Scientist: The target is a Roadblock/LAMTOR2 domain-containing protein from Myxococcia.

Target sequence: MDFRDHLQKIAEGVDGTLFATLMGYDGVAVAEFQADTNGEAQIDVPSLLVEYSAVLAQITRNASPDAGKLEELSMKSERLTTIIRPVSQEYFLALALRPEANAGKGRYLLRINAPKIQQDLH

Starting minibinder: SDAEIRATNRASRDVVIKYFEAKEPEEFLEAARQLEALLAQMEAVGRDSPRGQRFIRVIRSQIRKFRKFAERARAAQ

Modelled complex:
């Protein structure tokens, strides 16, 4: 199963998913899945994730030895919920959801699928 | 122009997505060659743009990554 298929499976598991991606901390997606929006105006998730990737890189670089490495970050804004789960030193999963979507299910699906994706990374 | 810079960046992203799950050294080297052509294009259209300069750095980083992937894949043969 390739990375896009993993992303599609996660995205289809949560009603209200807009976008899922496997992205490097350099802001470059290595796989992505875009959900159908029925022609509605779309949030520019790639631009947001580039900004988020720079911040995430700094958080990861400065992680406390006592608290350990970052496992999850959720950002809830007025029109978008973004859930991020690191999968390696170089890559993270991101799931973008409508605000009314089940974020808890999104977090669960990222958690159970992250080891499968990490296993296939270079 | 900004349109050309954005289009060139999209093309580079498409190359990365296409080849990231490759297995053979030759495939990774082909990705690097395509990215080198896009780097030259970005240098032409984005030289005087802060956004273009950022994309130049990113494309160079991706070229180095794919060359490293090819080296690792060859060593595993």
């Amino acid at each position: 199963m390739d990375f896009r298929d993993h992303l599609q499976k996660i995205a289809e598991g949560v009603d209200g998913t807009l976008f899922a991606t496997l992205m490097g901390y350099d802001g470059v997606a290595v796989a992505e899945f875009q959900a159908d929006t029925n022609g509605e105006a779309q949030i520019d998730v790639p631009s947001l994730l580039v900004e988020y990737s720079a911040v995430l890189a700094q958080i990861t670089r400065n992680a406390s030895p006592d608290a350990g490495k970052l496992e999850e970050l959720s950002m809830k804004s007025e029109r978008l919920t973004t859930i991020i789960r690191p999968v390696s030193q170089e890559y993270f999963l991101a799931l973008a959801l409508r605000p009314e979507a089940n974020a808890g299910k999104g977090r669960y699906l990222l958690r159970i699928n992250a080891p499968k994706i990490q296993q296939d990374l270079h | 122009s900004d349109a050309e810079i954005r289009a060139t960046n999209r093309a580079s992203r498409d190359v990365v997505i296409k080849y990231f799950e490759a297995k053979e050294p030759e495939e990774f080297l082909e990705a690097a060659r395509q990215l080198e052509a896009l780097l030259a294009q970005m240098e032409a259209v984005g030289r005087d743009s802060p956004r273009g300069q950022r994309f130049i750095r990113v494309i160079r980083s991706q070229i180095r990554k794919f060359r490293k992937f090819a080296e690792r894949a060859r060593a595993a043969q």

All structures and binding effects here come from computation, not measurement.

Tell me if mutating the binder with p.Glu21Asp, p.Ser61Tyr and p.Lys65Asp compromises binding.

Colleague: Yes, predicted binding is severely compromised. In the parent sequence, loop residue Glu21 touches target Asp2 and Phe3, while on helix 3 Ser61 grazes target Asp26 and Lys65 forms a salt bridge with it. The variant has no reliable placement. Aspartate at 65 may repel Asp26, though any of the mutations could contribute.

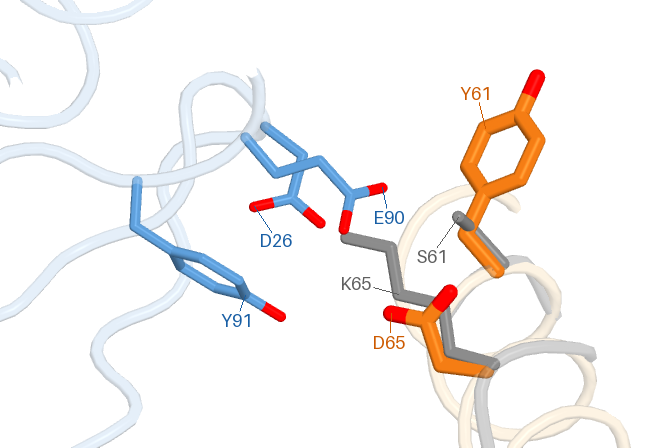
Mutations p.Ser61Tyr and p.Lys65Asp overlaid on the parent's pose, with old side chains gray, new ones orange, and target Asp26, Glu90 and Tyr91 blue. Here and below, any dashes link polar atoms that lie close in one sampled model; some don't hold up in repeat predictions, and the text doesn't count them.

Scientist: What would you expect p.Lys65His to do to binding, if anything?

Colleague: Probably weaken it greatly. No dependable pose emerges. Histidine is shorter than lysine and mostly neutral, so it presumably cannot maintain the salt bridge to target Asp26.

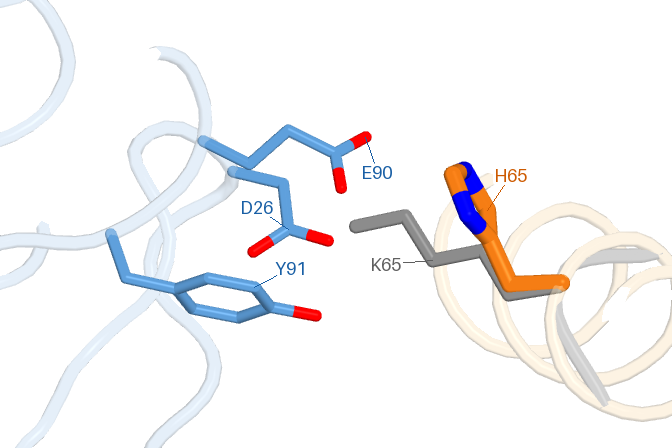
Mutation p.Lys65His on the parent's pose, near target Asp26, Glu90 and Tyr91.

Scientist: Compare the p.Arg13Lys variant with the parent sequence: which binds more tightly?

Colleague: The parent, by a wide predicted margin. Its Arg13, on helix 1, forms a salt bridge with target Glu32, whereas the variant's placement is uncertain. Lysine keeps the charge, which suggests that shape or hydrogen bonding matters here.

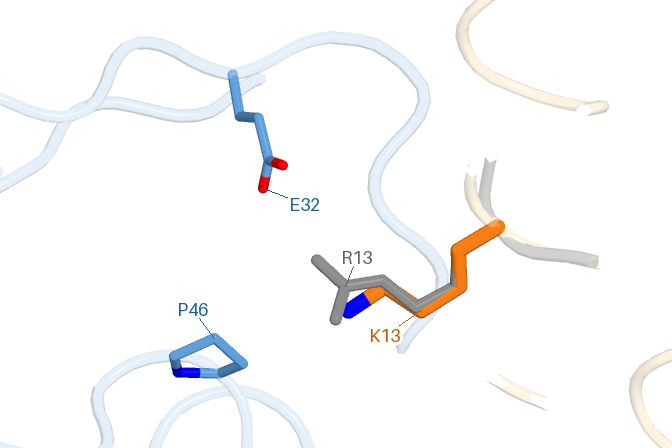
Mutation p.Arg13Lys on the parent's pose, near target Glu32 and Pro46.

Scientist: Is the interaction likely to be reinforced by p.Ile17Pro with p.Phe69Tyr?

Colleague: No, likely undermined. Ile17 on helix 1 rests against target Val30 and Glu32, and Phe69 on helix 3 against target His122. The new contacts are uncertain. Proline may distort the helix, but its effect isn't separated from tyrosine's.

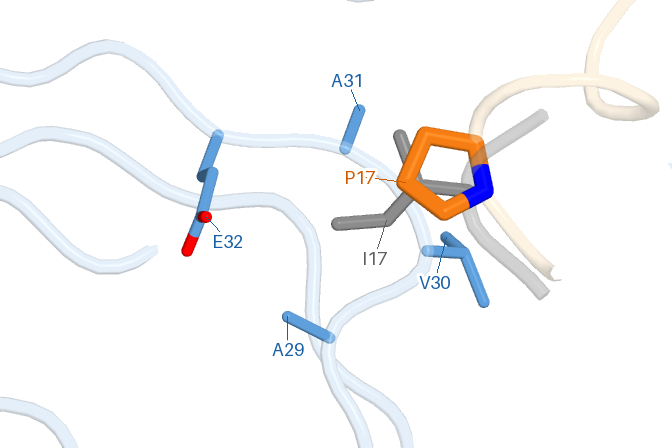
Mutation p.Ile17Pro on the parent's pose, near target Val30 and Glu32.

Scientist: Tell me if p.Arg13Lys with p.Lys65Leu compromises binding.

Colleague: Yes, heavily in the prediction, leaving no clear pose. Both mutations replace salt-bridge partners, those of target Glu32 and Asp26, and leucine offers an acid no countercharge.

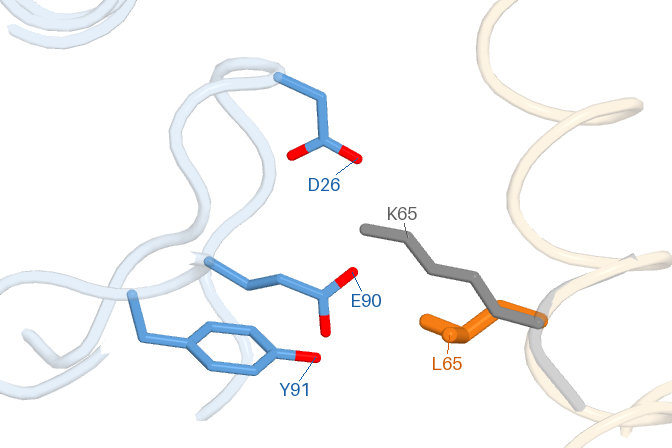
Mutation p.Lys65Leu on the parent's pose, near target Asp26, Glu90 and Tyr91.

Scientist: What would you expect from p.Arg54Met with p.Lys65Tyr?

Colleague: Probably much weaker binding, with no trustworthy pose. Arg54 on helix 3 has no consistent target partner in this parent, so I suspect the removal of Lys65's charge again.

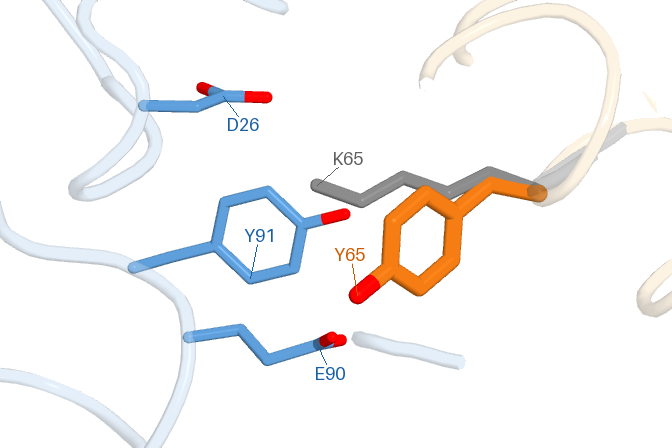
Mutation p.Lys65Tyr on the parent's pose, near target Asp26, Glu90 and Tyr91.

Scientist: Which binds more tightly, the parent sequence or a variant with p.Asn9Leu and p.Lys23Arg?

Colleague: The variant is predicted to, by far, and becomes the parent sequence. Asn9 on helix 1 has no lasting contact, while Leu9 brushes target Ser47 and Val50. Loop position 23 stays unengaged. Elsewhere, binder Arg6 gains a salt bridge to target Asp44 and binder Arg54 meets target Glu51, although binder Gln62 loses its hydrogen bond to target Asp26. Leucine may help by favoring a helix and offering Val50 a nonpolar neighbor, but neither mutation is tested alone.

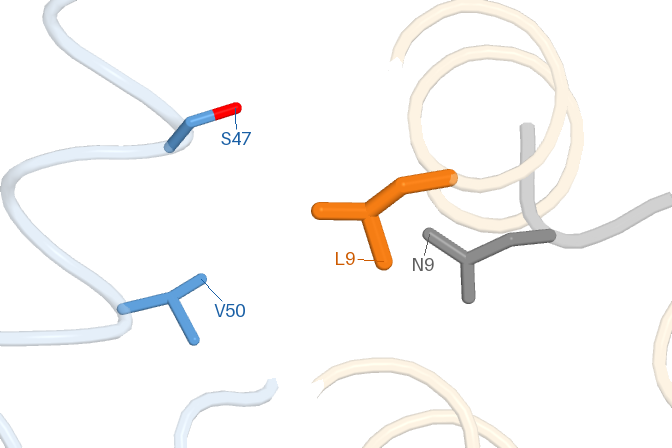
Mutation p.Asn9Leu beside target Ser47 and Val50.

Scientist: Is p.Val16Met likely to reinforce the interaction?

Colleague: No, it likely undermines it. Val16 on helix 1 sits against target Val28 and Val30. With methionine the pose changes and this position has no stable contact. A long, flexible chain may fit that hydrophobic patch poorly.

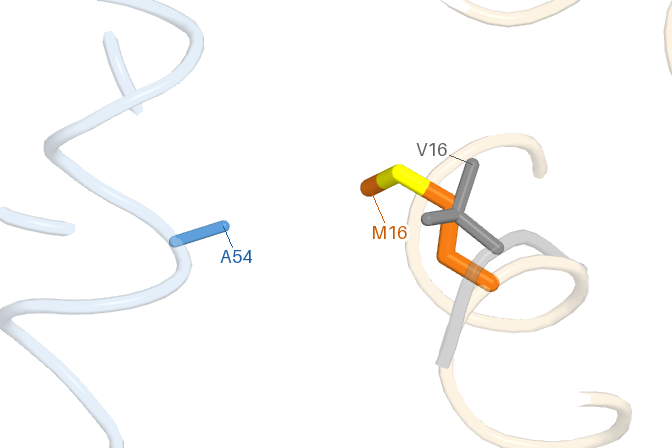
Mutation p.Val16Met near target Ala54, with the parent overlaid on the variant's pose.

Scientist: Tell me if p.Lys18Glu compromises binding.

Colleague: Yes, modelled binding is weaker, and the pose shifts. Neither residue at this helix 1 position steadily touches the target, so the contacts don't explain it.

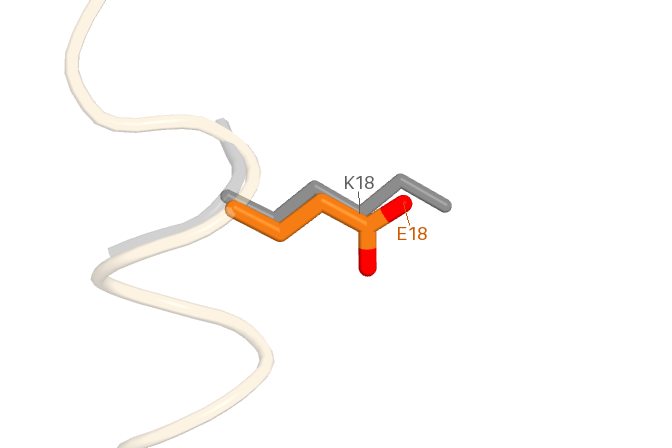
Mutation p.Lys18Glu, with the parent overlaid on the variant's pose and no target residue near enough to draw.

Scientist: What would you expect p.Val16Phe, p.Phe20Tyr and p.Phe55Tyr to do together?

Colleague: Probably strengthen binding, so all three enter the parent sequence. Phe16 keeps valine's contacts with target Val28 and Val30, perhaps covering them better with its flat ring. Further along helix 1, Tyr20 retains target Phe3, Val30 and His122 and adds a hydrogen bond to His122's backbone, but gives up target Tyr91 and Leu121. On helix 3, Tyr55 keeps target Val50 and loses Ser47, and binder Lys65 loses a hydrogen bond to target Tyr91. This round cannot apportion the credit.

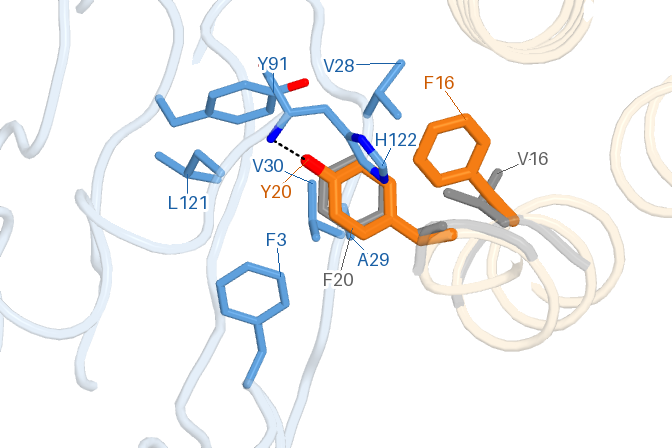
Mutations p.Phe20Tyr and p.Val16Phe beside target Phe3, Val28, Val30 and His122.

Scientist: Compare the p.Tyr20Phe reversion with the parent sequence: which binds more tightly?

Colleague: Neither; the predictions look about equivalent, and Tyr20 stays. Phenylalanine loses the contacts with target His122 but still lies against target Phe3 and Val30. The ring therefore seems more important than the hydroxyl.

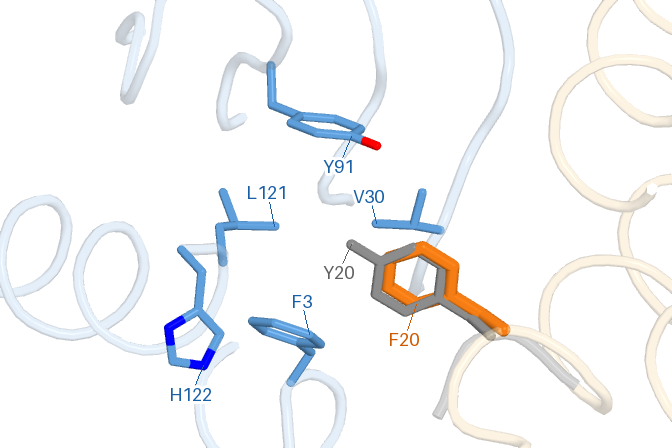
Mutation p.Tyr20Phe beside target Phe3, Val30 and His122.

Scientist: Is the interaction likely to be reinforced by p.Phe16Trp?

Colleague: No, likely undermined badly. Tryptophan still covers target Val28 and Val30 and even hydrogen-bonds to the backbone of target Ala29. However, binder Arg13 and Ile17 lose their packing against target Ala29 and Ala31, respectively. The larger ring may crowd its neighbors away.

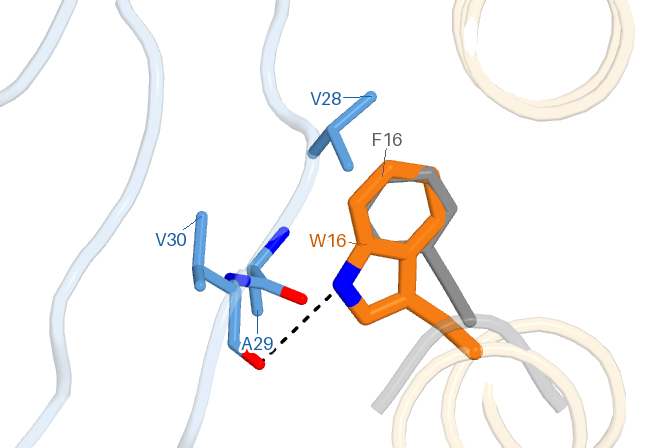
Mutation p.Phe16Trp beside target Val28, Ala29 and Val30.

Scientist: Tell me if p.Phe16Met with p.Glu21Ser compromises binding.

Colleague: Yes, computed binding falls sharply. Met16 still reaches target Val28 and Val30, though without a ring's broad face. Ser21 removes a negative charge near target Asp2, but only skims target Phe3, which glutamate leans on. Poorer packing at either site may outweigh any relief from repulsion.

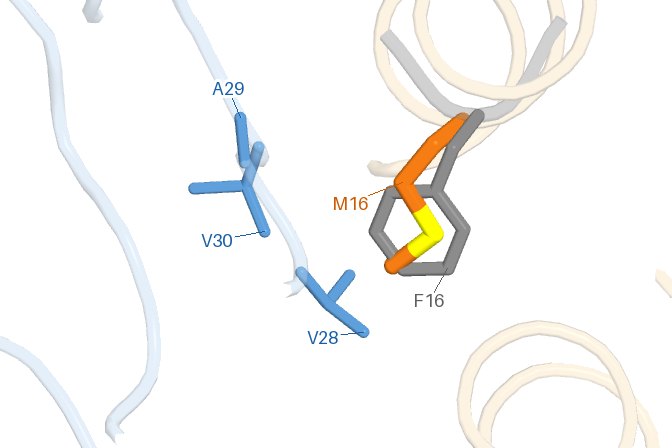
Mutation p.Phe16Met beside target Val28, Ala29 and Val30.

Scientist: What should p.Arg51Glu with p.Arg54Gln do to binding?

Colleague: Probably weaken it drastically. In the current parent, both helix 3 arginines form salt bridges with target Glu51. The variant cannot be placed reliably, plausibly because reversing one charge and removing the other turns attraction into repulsion.

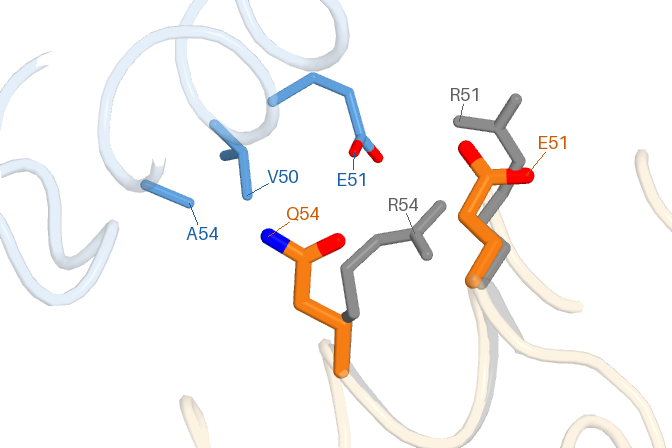
Mutations p.Arg54Gln and p.Arg51Glu on the parent's pose, near target Val50, Glu51 and Ala54.

Scientist: Which binds more tightly, the parent sequence or a variant with p.Arg6Tyr, p.Glu21His and p.Ser61Val?

Colleague: The parent is expected to. On helix 1, Tyr6 trades a salt bridge with target Asp44 for contact with target Ser47. His21 keeps target Phe3 without the like charge near Asp2. Val61 presses against target Asp26 and Val28 but cannot make serine's hydrogen bond to Asp26, and binder Val58 and Lys65 lose contact with Val28. Exchanging polar partners for simple packing may be the cost.

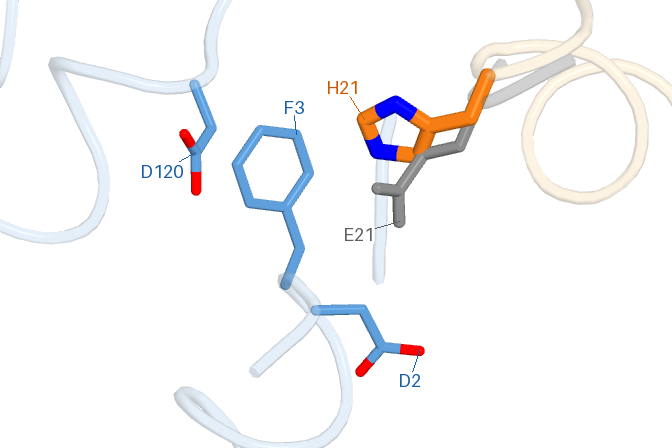
Mutation p.Glu21His beside target Asp2, Phe3 and Asp120.

Scientist: Are p.Arg13Val and p.Tyr20Trp likely to reinforce the interaction?

Colleague: No, they likely undermine it severely, leaving the pose unresolved. Arg13 touches target Ala29 and Pro46 and pairs with Glu32, while Tyr20 fits among target Phe3, Val30 and His122. Valine's side chain cannot hydrogen-bond and tryptophan may be too bulky; either could be responsible.

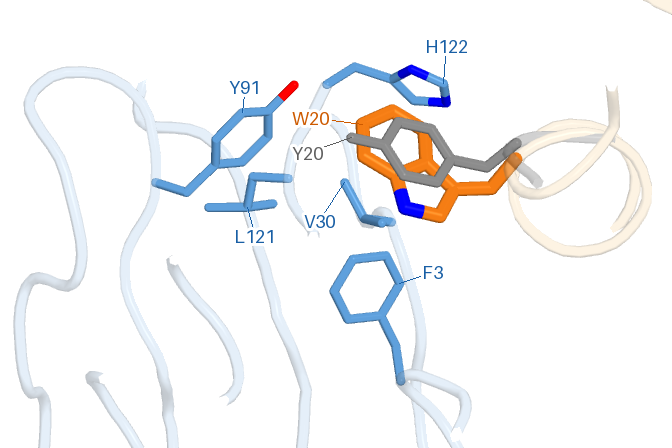
Mutation p.Tyr20Trp on the parent's pose, near target Phe3, Val30 and His122.

Scientist: Tell me if p.Phe16Thr with p.Ile17His compromises binding.

Colleague: Yes, the predicted loss is large. Thr16 only grazes target Val28, Ala29 and Val30. His17 keeps isoleucine's contacts with target Val30, Ala31 and Glu32 and adds a hydrogen bond to Ala29's backbone. Lost hydrophobic cover at 16 is a plausible cause, though histidine may contribute.

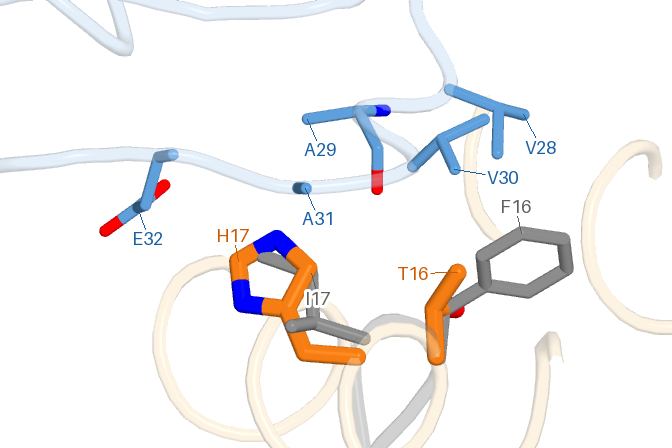
Mutations p.Ile17His and p.Phe16Thr beside target Val28 through Glu32.

Scientist: What would you expect p.Arg13Gln to do, if anything?

Colleague: Probably strengthen binding, and it joins the parent sequence. Gln13 gives up the salt bridge to target Glu32 and the contact with Pro46, but stays against target Ala29 and hydrogen-bonds to the backbones of Gly27 and Ala29. Meanwhile binder Arg10 takes over Glu32, and binder Leu9 and Ile17 settle against target Val50 and Ala29, respectively. An amide both donates and accepts hydrogen bonds, which may suit this exposed backbone in a way lysine cannot.

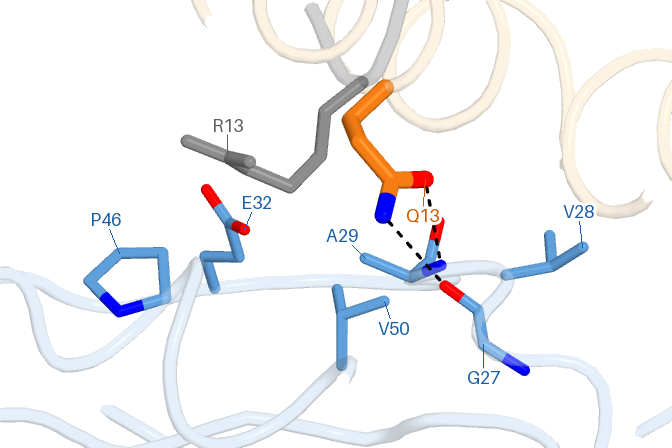
Mutation p.Arg13Gln beside target Gly27, Ala29, Glu32 and Pro46.

Scientist: Compare the p.Gln13Val variant with the parent sequence: which binds more tightly?

Colleague: The parent, by a large computed margin. Valine loses both hydrogen bonds and scarcely reaches target Ala29 and Glu32. Binder Ile17 also loses target Ala29, and binder Tyr20 its hydrogen bonds to target His122. Gln13 thus appears to help seat much of helix 1.

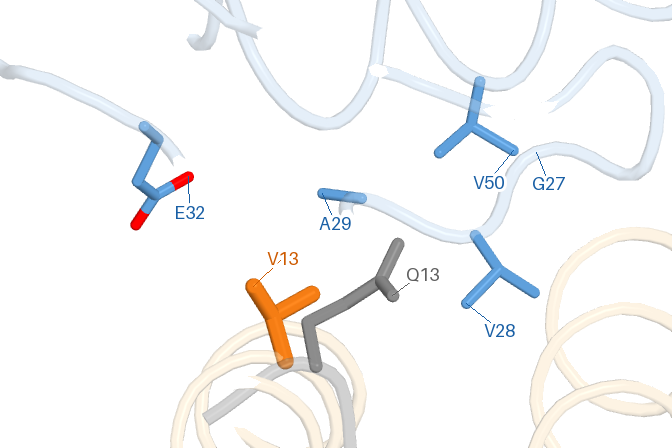
Mutation p.Gln13Val beside target Gly27, Ala29 and Glu32.

Scientist: Which design comes out best overall?

Colleague: The one carrying p.Asn9Leu, p.Arg13Gln, p.Val16Phe, p.Phe20Tyr, p.Lys23Arg and p.Phe55Tyr. It is predicted to bind far better than the start, with a confidently modelled interface.

Final sequence: SDAEIRATLRASQDVFIKYYEAREPEEFLEAARQLEALLAQMEAVGRDSPRGQRYIRVIRSQIRKFRKFAERARAAQ

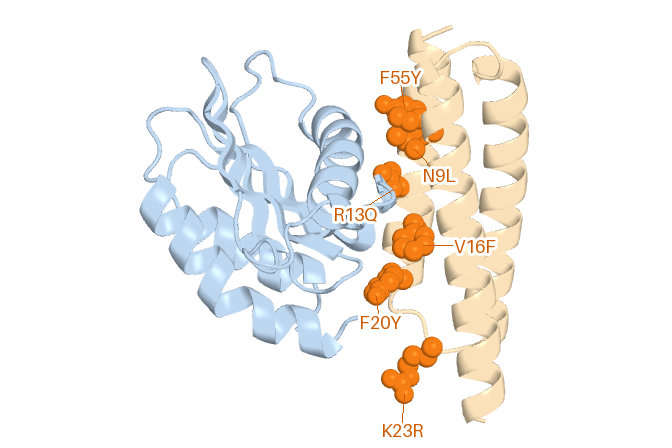
The final complex, with the target pale blue, the binder pale orange and side chains that differ from the start as orange spheres.

Scientist: So what does this target want from a binder?

Colleague: The predictions favor a helix lying along target Gly27 to Glu32, combining backbone hydrogen bonds with hydrophobic packing. At binder position 13, glutamine does best, ahead of arginine, while lysine and valine fare poorly. Phenylalanine at 16 covers target Val28 and Val30, with binder Ile17 alongside. Either tyrosine or phenylalanine serves at 20, against target Phe3 and Val30. Binder Leu9 and Tyr55 meet target Val50, though their separate contributions are unknown.

Around that core, the predictions favor partners for the target's acids: binder Lys65 for Asp26 and Glu90, binder Ser61 for Asp26, binder Arg10 for Glu32, and binder Arg51 and Arg54 for Glu51. They disfavor losing the positive charge at 65 and placing methionine or tryptophan at 16. Combined mutations also caution against threonine at 16, proline at 17, tryptophan at 20 and removing the arginines at 51 and 54. An extra hydrogen bond seems a poor bargain when it costs the packing around it.